Substitutions in a 66-residue minibinder against a TehB-like methyltransferase domain

The target was the tellurite resistance methyltransferase TehB-like domain-containing protein from unclassified Theionarchaea.

Target sequence: MNEQRKEDMKKEFDTLYASTDCVWGLKADKYLGIALKNVDKGHALDIGCGEGRHSLFLAQKGYAVDAVDISEEAIKKLMQYARVYNVEESITAIVGDVRKMDVPSKRYDLIVISFVFPFLKHSDIEIILKKAKCALKPKGYIYVSALTTDDPEYQSYSEKQTPIEPRTYYSPGLQCYCYFFEKNELKLYFSDYTLIDYTEAVVELSREPYTHAFCLIFAQKR

Starting binder sequence: SSKSVRILYLEIKMFLLNLAEEVAYSDDDDSDDDPEEAILSFFEYLEKKYKDDPEVRKEIKKWRNR

Predicted structure:
């Protein structure tokens, strides 16, 4: 594939991460902390790690972490924070597009994919999930969070657009494609795993433009 | 719309997604801040960050008035 056909948000994320003190904050998803309370440490992969809120958290809990993000600026900031928290030797940070990378088979005890899919197309999600499932060790855990078709953004887009791929819509404001999981869809991707938890939630933060609907799965490979 | 407005929308979306996950898993006994207060503080931060960009400031005000 030539460079003119590359469909990603690298430049936008580089600009945002370079111009913002801390985009996501440095707190891991609350659910991830709860889910890992009784899980043994090991080798983790953080896909779409950003500035490293999950990678830093996992490193501080004793994981050896491989952290991957397409943004060079995100990775630069991750390693700056890792030095501040004295966990830089526990983190291997990689600038790359996981869709195009070789990911080692049966390498990881834990894989995290948190809110990566809202910026991608359905076909991208299929590639990433396939690679993640192959990279996970037997008895390894996977954590995924994403948006659902109950999200007001989905409802607005679907009334005004023909999707380019299943449940994949163009966001005019972001100028990128956004994927939305339909009810139970994320859970079905892991039907061959032991389901530990699956949640769908609609969260009203204030008024309707501040409402989001997301899904979350934590599952163990058999 | 400008490149800076596109970056603003990305920043808002990422902030709101993170806040939504935090709110969904908050304990009633938790001392977490009110999400409306967090949103107000976030938009005050954005207004400072983009104080010298009139087009982005206009978009911030549109978001605050939704």
């Amino acid at each position: 594939m030539n460079e003119q056909r590359k469909e990603d948000m690298k430049k936008e994320f580089d600009t945002l991460y370079a111009s913002t003190d801390c985009v996501w904050g440095l707190k891991a998803d609350k659910y991830l902390g709860i889910a890992l309370k009784n899980v043994d440490k090991g080798h983790a992969l953080d896909i779409g790690c950003g500035e490293g809120r999950h990678s830093l958290f996992l490193a501080q809990k004793g994981y050896a972490v491989d952290a991957v993000d397409i943004s060079e600026e995100a990775i630069k900031k991750l390693m700056q924070y890792a030095r501040v928290y004295n966990v830089e030797e526990s983190i291997t940070a990689i600038v790359g597009d996981v869709r195009k990378m070789d990911v080692p088979s049966k390498r990881y005890d834990l894989i995290v994919i948190s809110f990566v899919f809202p910026f991608l197309k359905h076909s991208d999600i299929e590639i990433i999930l396939k690679k993640a499932k192959c990279a996970l060790k037997p008895k390894g855990y996977i954590y995924v969070s994403a948006l659902t078709t109950d999200d007001p953004e989905y409802q607005s887009y679907s009334e005004k657009q023909t999707p380019i791929e299943p449940r994949t819509y163009y966001s005019p404001g972001l100028q990128c494609y956004c994927y939305f999981f339909e009810k139970n869809e994320l859970k079905l991707y892991f039907s061959d795993y032991t389901l530990i938890d699956y949640t769908e939630a609609v969260v009203e933060l204030s008024r309707e433009p501040y409402t989001h609907a997301f899904c979350l799965i934590f599952a163990q490979k058999r | 719309s400008s490149k800076s407005v596109r970056i603003l929308y990305l920043e808002i979306k990422m902030f709101l997604l993170n806040l939504a996950e935090e709110v969904a898993y908050s304990d009633d006994d938790d001392s977490d801040d009110d999400p409306e207060e967090a949103i107000l503080s976030f938009f005050e931060y954005l207004e400072k960050k983009y104080k010298d960009d009139p087009e982005v400031r206009k978009e911030i005000k549109k978001w605050r008035n939704r």

All structures and binding effects described here were computed, and none was measured.

1. Following phenylalanine in place of Arg6, valine in place of Glu11 and tryptophan in place of Glu21, all on helix 1, this binder was predicted to bind the target more weakly, and the starting design remained the running best. Arg6 had formed a salt bridge with target Glu12 and hydrogen bonds to Gln175 and the backbone of Leu174; Phe6 kept only the packing there. Val11 largely lost the contact with target Leu16. Trp21 gave up the hydrogen bonds of Glu21 to the backbone of Lys30 and Tyr31, but hydrogen-bonded to Asp29 and packed against Ser145, Phe214 and Leu216. The contacts do not show which substitution was responsible.

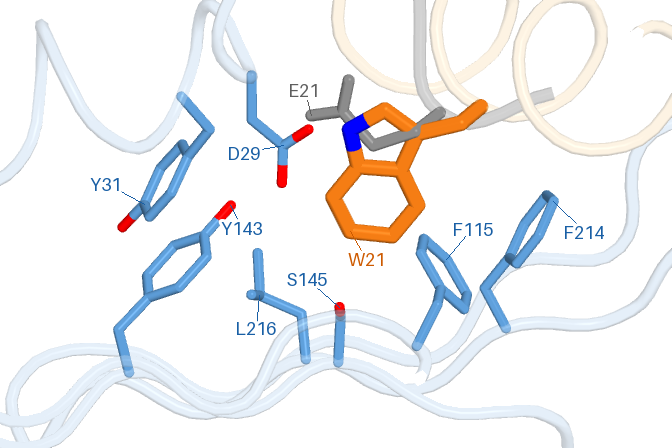
Close-up of tryptophan (orange) in place of Glu21 (gray), with target residues Asp29, Tyr31, Phe115, Tyr143, Ser145, Phe214 and Leu216 in blue. In every panel, a dashed line is a polar contact in that particular model; the text follows the consensus of the predictions, so the two can differ.

2. The next variant carried methionine in place of Leu10, in helix 1, and was predicted to match the running best in binding the target; the starting design was retained. Leu10 had packed against target Met9, Glu12, Phe13, Leu16, Phe119 and Leu174. Met10 kept Glu12, Phe13, Leu16 and Leu174 but lost Met9 and Phe119, while the neighboring Met14 of the binder came to pack on Phe119. The near-equivalence probably reflects the similar size and nonpolar character of the two side chains.

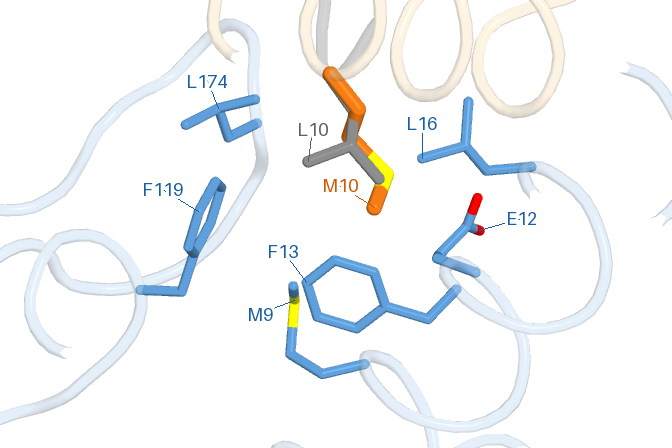
Close-up of methionine in place of Leu10, with target residues Met9, Glu12, Phe13, Leu16, Phe119 and Leu174.

3. With glycine in place of Leu10, isoleucine in place of Leu16 and lysine in place of Pro35, the binder was predicted to bind the target much worse, and the running best did not change. Gly10 kept only marginal contact with target Leu16 and Leu174. Ile16, also on helix 1, still packed on Tyr210 and added His212. Lys35, on helix 2, made no steady contact, where Pro35 had only grazed Leu205. Binder Trp63 also lost its packing on Tyr210. Glycine has no side chain to replace that of leucine, which likely contributed, although the three substitutions were not tested apart.

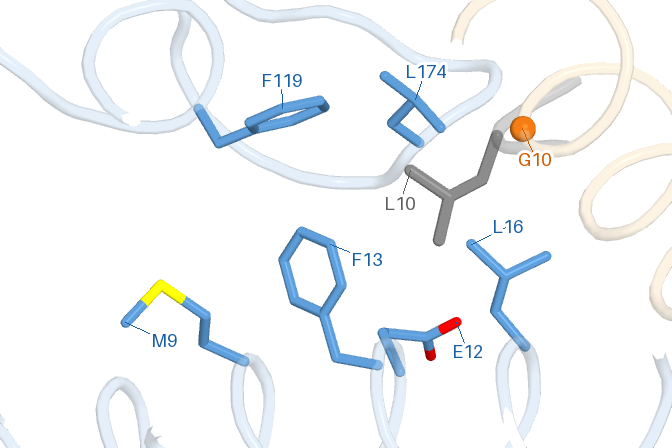
Close-up of glycine in place of Leu10, with target residues Met9, Glu12, Phe13, Leu16, Phe119 and Leu174.

4. Scoring of proline in place of Ser1 against the target placed it above the running best in predicted binding, and this variant became the new running best. Residue 1 lies in the loop ahead of helix 1, where Ser1 had made no steady contact with the target. Pro1 packed against target Pro172, Gly173 and Gln175, and its backbone hydrogen-bonded to Gln175. Binder Arg6 lost its packing on Glu12 but kept the salt bridge. As the only substitution made, proline can be credited with the predicted gain, probably through the nonpolar contact it brought to this loop.

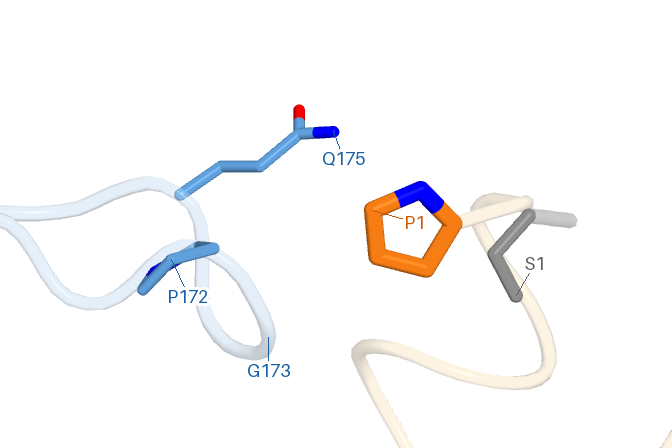
Close-up of proline in place of Ser1, with target residues Pro172, Gly173 and Gln175.

5. The variant with aspartate in place of Glu11, glutamine in place of Leu17, tryptophan in place of Leu19 and aspartate in place of Glu21 behaved as a severely compromised binder in the predictions, and the Pro1 design was kept. All four positions are on helix 1. Gln17 still touched target Phe115 and Pro118 but lost Leu147 and His212. Trp19 made no steady contact, whereas Leu19 had packed on Leu205. Asp11 kept the contact with Leu16, and Asp21 kept the hydrogen bonds to the backbone of Lys30 and Tyr31. A polar glutamine among largely nonpolar neighbors may have been costly, but the effects cannot be separated.

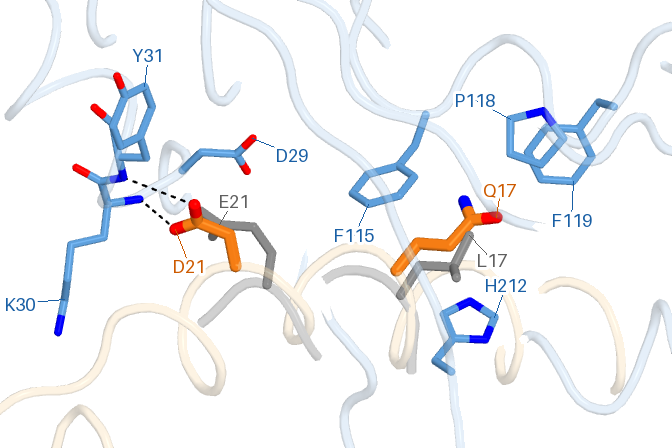
Close-up of aspartate in place of Glu21 and glutamine in place of Leu17, with target residues Asp29, Lys30, Tyr31, Phe115, Pro118, Phe119 and His212.

6. Following valine in place of Arg6, methionine in place of Leu17 and tyrosine in place of Asp32, this binder was predicted to bind the target more strongly, and it became the new running best. Val6 gave up the salt bridge with target Glu12 and packed on Leu174 and Gln175. Met17 kept the contacts of Leu17 with Phe115, Pro118, Leu147 and His212 and added Phe119. Tyr32, at helix 2, made no steady contact, like Asp32 before it. The backbone hydrogen bonds from Arg64 and Arg66 to target Arg207 were lost. The extra nonpolar contact at position 17 may have helped, but the three substitutions were made together.

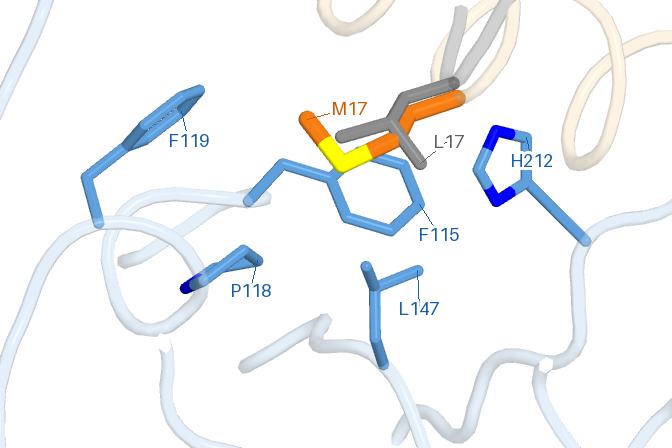
Close-up of methionine in place of Leu17, with target residues Phe115, Pro118, Phe119, Leu147 and His212.

7. The next variant carried aspartate in place of Ala20, leucine in place of Glu22, arginine in place of Pro35 and leucine in place of Ile39, and was predicted to underperform the running best, which stood. Ala20 had packed on target Val203, Leu205 and Phe214; Asp20 kept only Val203. Leu22 lost the salt bridge of Glu22 with Lys27. On helix 2, Arg35 packed on Val203 and Leu205, while Leu39 kept Tyr210 but lost Leu205. Binder Tyr32 gained a hydrogen bond to the backbone of Ser206. A charged aspartate suits the nonpolar patch at position 20 poorly, a plausible though unisolated cause.

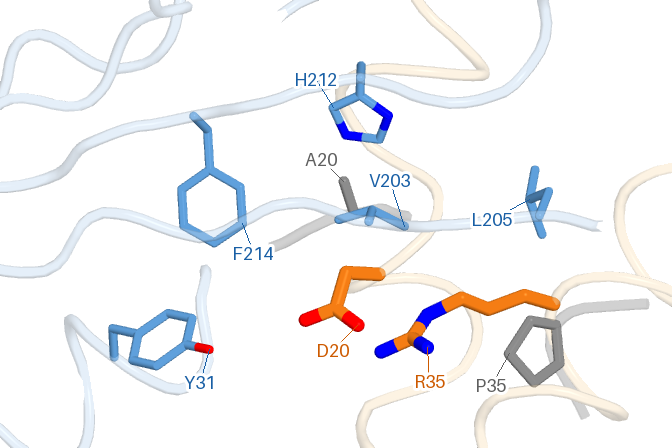
Close-up of aspartate in place of Ala20 and arginine in place of Pro35, with target residues Tyr31, Val203, Leu205, His212 and Phe214.

8. With leucine in place of Tyr9, leucine in place of Met17, glutamate in place of Ser41 and tyrosine in place of Trp63, the binder was predicted to bind the target about the same, and the running best was retained. Leu9 still packed on target Gly173. Leu17 lost Phe119 but kept the other contacts of Met17. Glu41, on helix 2, lost the contact of Ser41 with Trp24. On helix 3, Tyr63 kept the packing on Tyr210 and exchanged the backbone hydrogen bond of Trp63 to Tyr210 for a side-chain hydrogen bond to the backbone of Pro209. The largely preserved nonpolar packing is consistent with the outcome.

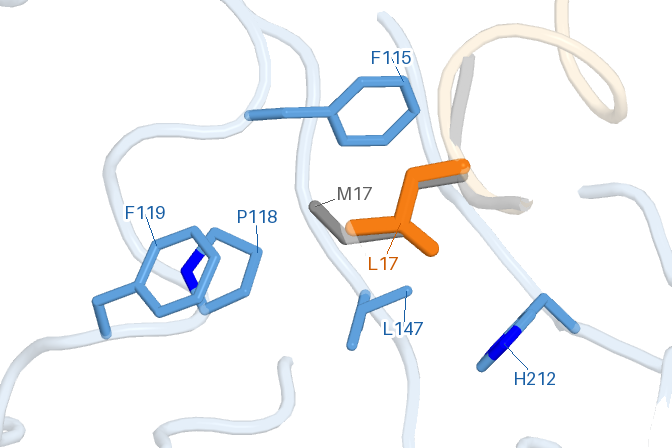
Close-up of leucine in place of Met17, with target residues Phe115, Pro118, Phe119, Leu147 and His212.

9. Scoring of leucine in place of Glu21 against the target placed it about level with the running best in predicted binding, so the design carried forward was unchanged. Glu21 had hydrogen-bonded to the backbone of target Lys30 and Tyr31, with its negative charge close to that of Asp29. Leu21 lost those hydrogen bonds and removed the like charge, packing on Asp29, Phe115, Phe214 and Leu216. Nonpolar contact appears to have compensated for the lost polar contact.

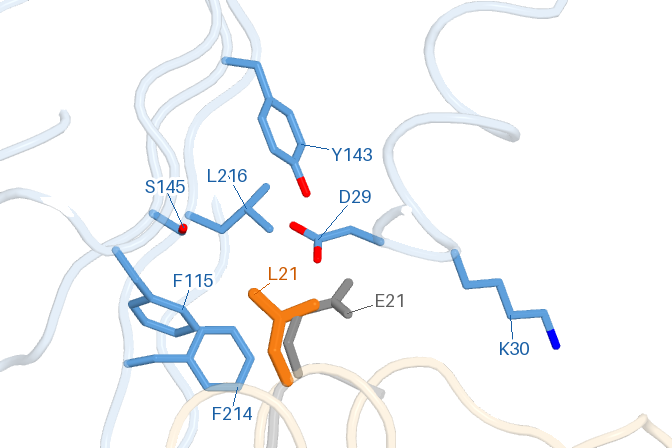
Close-up of leucine in place of Glu21, with target residues Asp29, Lys30, Phe115, Tyr143, Ser145, Phe214 and Leu216.

10. The variant with leucine in place of Glu11, valine in place of Ala20, methionine in place of Trp63 and valine in place of Arg66 behaved as a binder predicted to be about equivalent to the running best, which was kept. Leu11 retained target Leu16 and added Thr20 and Trp24. Val20 held Val203 and Leu205 but exchanged Phe214 for His212. Met63 kept the backbone hydrogen bond to Tyr210 without the packing, and Val66, in the terminal loop, packed on Pro209. Valine is only modestly larger than alanine and likewise nonpolar, which may explain why position 20 accommodated it.

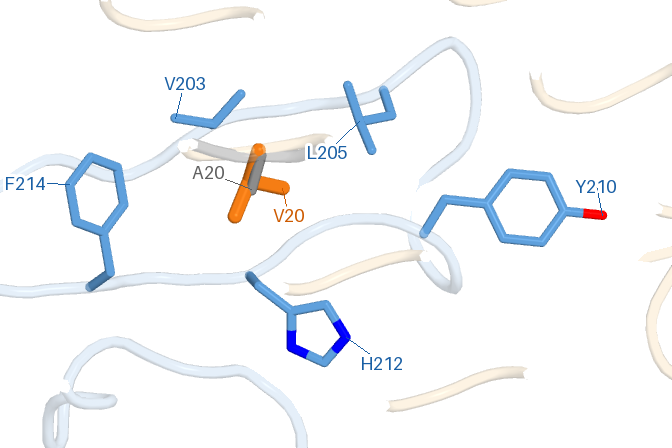
Close-up of valine in place of Ala20, with target residues Val203, Leu205, Tyr210, His212 and Phe214.

11. Following aspartate in place of Glu36, on helix 2, this binder was predicted to bind the target about as strongly as before, and the running best did not change. Glu36 had packed on target Ser206 and Arg207, with a salt bridge to Arg207 and a hydrogen bond to its backbone. Asp36 kept only a hydrogen bond to Ser206. Arg64 and Arg66 of the binder regained backbone hydrogen bonds to Arg207, which may have offset the loss.

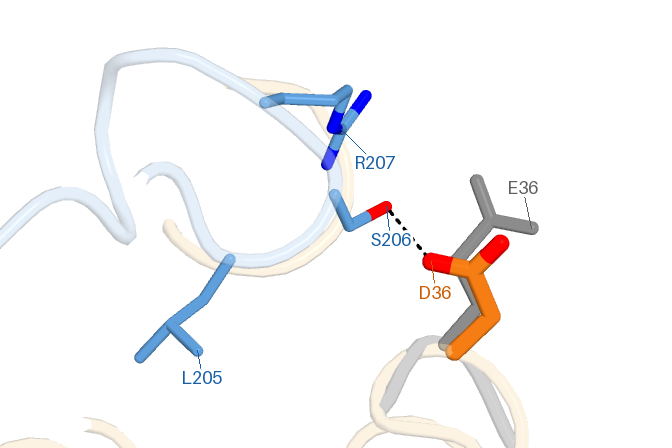
Close-up of aspartate in place of Glu36, with target residues Leu205, Ser206 and Arg207.

12. The next variant carried tyrosine in place of Ile7, glutamate in place of Lys13, histidine in place of Tyr45 and histidine in place of Arg66, and was predicted to underperform the running best, which remained in place. Lys13 had paired with target Glu153; Glu13 put a like charge beside it, though it hydrogen-bonded to His212. Tyr7 lost the packing on Glu12, Thr15 and Leu16 and hydrogen-bonded to Glu51 and Lys77. His45 lost the hydrogen bond to the backbone of Asp21, and His66 packed on Pro209. Charge repulsion at position 13 was a likely contributor, not an isolated one.

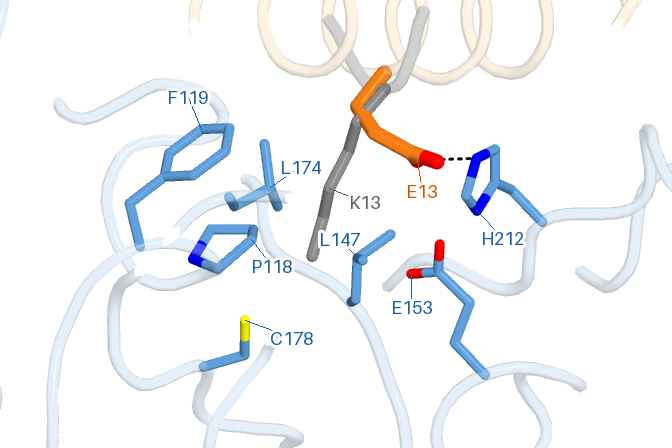
Close-up of glutamate in place of Lys13, with target residues Pro118, Phe119, Leu147, Glu153, Leu174, Cys178 and His212.

13. With arginine in place of Leu10, alanine in place of Tyr25 and alanine in place of Ser31, the binder was predicted to bind the target about the same, and the running best was retained. The modelled pose shifted, and Ile7 lost its contacts with target Glu12, Thr15 and Leu16. Arg10 packed on Phe119 and Leu174 and hydrogen-bonded to the backbone of Leu174 and Gln175. Ala25 packed on Lys30 and Tyr31 but lost Phe214, Leu216 and the hydrogen bond to Thr199. Residue 31 made no steady contact before or after. New polar contacts from Arg10 may have balanced the losses.

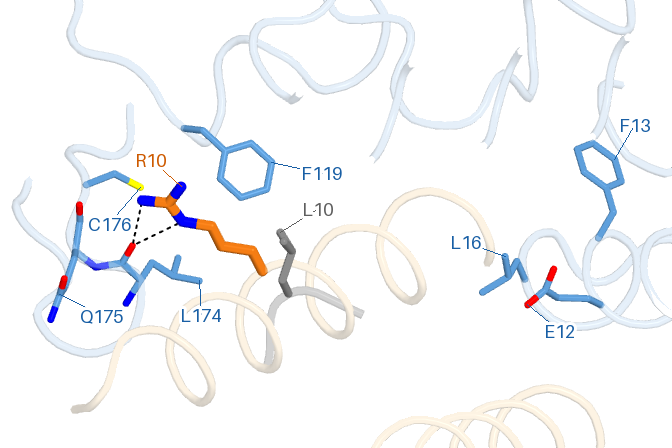
Close-up of arginine in place of Leu10, with target residues Glu12, Phe13, Leu16, Phe119, Leu174, Gln175 and Cys176.

14. Scoring of arginine in place of Leu10, leucine in place of Glu21, alanine in place of Tyr25 and alanine in place of Pro35 placed the variant above the running best in predicted binding, and it became the new running best. The pose again shifted. Arg10 hydrogen-bonded to the backbone of target Leu174 and packed on Leu174 and Cys176. Leu21 packed on Asp29, Tyr31, Phe115, Phe214 and Leu216, while Ala25 kept only Lys30 and Tyr31. Ala35 barely reached Leu205. Leu21 may have made up for the nonpolar contact lost with the larger Tyr25, but the combination was not dissected.

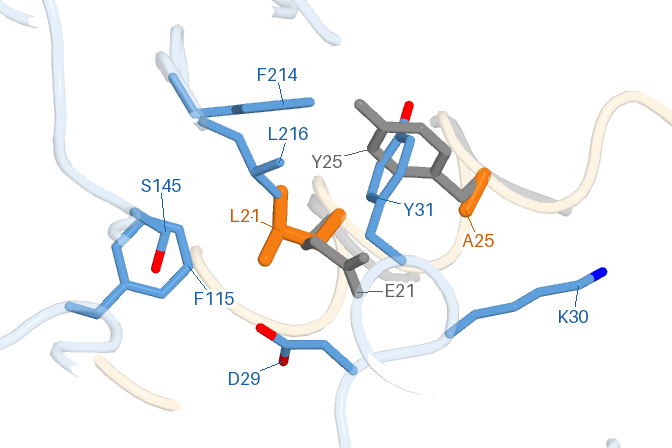
Close-up of leucine in place of Glu21 and alanine in place of Tyr25, with target residues Asp29, Lys30, Tyr31, Phe115, Ser145, Phe214 and Leu216.

15. The variant with glutamate in place of Asp33, on helix 2, behaved as a binder predicted to be about equivalent to the running best, which was kept. Neither side chain made steady contact with the target, and the charge was unchanged, so little effect would be expected. The only contact lost was that of binder Arg10 with target Cys176.

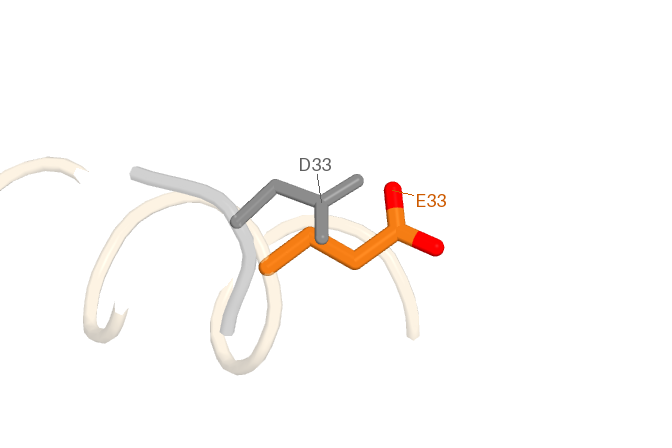
Close-up of glutamate in place of Asp33, with no target residue close enough to be drawn.

The overall best design was the variant of paragraph 14, which carried Pro1, Val6, Arg10, Met17, Leu21, Ala25, Tyr32 and Ala35. It was predicted to bind far better than the starting design, with a confidently modelled interface.

Final binder sequence: PSKSVVILYREIKMFLMNLALEVAASDDDDSYDDAEEAILSFFEYLEKKYKDDPEVRKEIKKWRNR

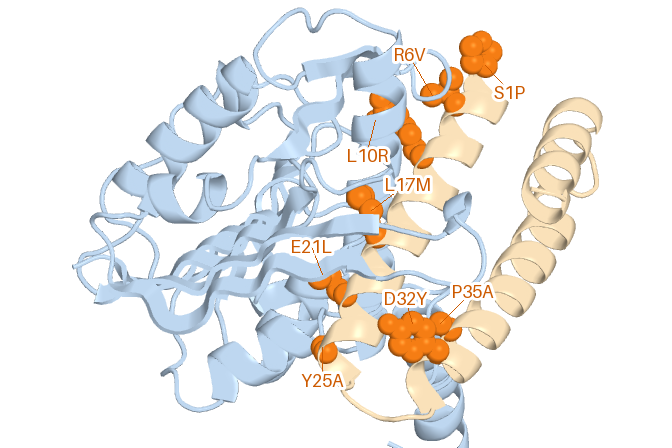
The whole final complex, with the target in pale blue, the binder in pale orange and the side chains that differ from the starting design as orange spheres.

What this target wants from a binder

The predictions favored a largely nonpolar helix 1 with a few well-placed charges. Position 17 called for leucine or methionine against target Phe115, Pro118, Leu147 and His212; glutamine appeared there only in a much weaker combination. Position 20 favored a small nonpolar residue near Val203, and aspartate is best avoided. Leucine at position 21 was neutral alone but formed part of an improved combination with Ala25, packing on Phe115, Phe214 and Leu216.

Position 10 accepted leucine, methionine or, in combination, arginine, which reached the backbone of Leu174; glycine is the choice to avoid. Lysine at position 13 suited Glu153, and glutamate at position 22 suited Lys27; reversing the first charge or removing the second occurred only in weaker combinations. Proline at position 1, against Pro172 and Gly173, was the clearest single gain. Valine at position 6 arrived in an improved combination, so its own share remains uncertain.

On helix 2, Ile39 packed on Tyr210, and an acidic residue at position 36 suited Ser206, with aspartate and glutamate predicted to be about equal. On helix 3, position 63 tolerated tryptophan, tyrosine or methionine beside Tyr210, each tested alongside other changes. Position 33, which made no steady contact, offered little to gain from the one conservative change tried.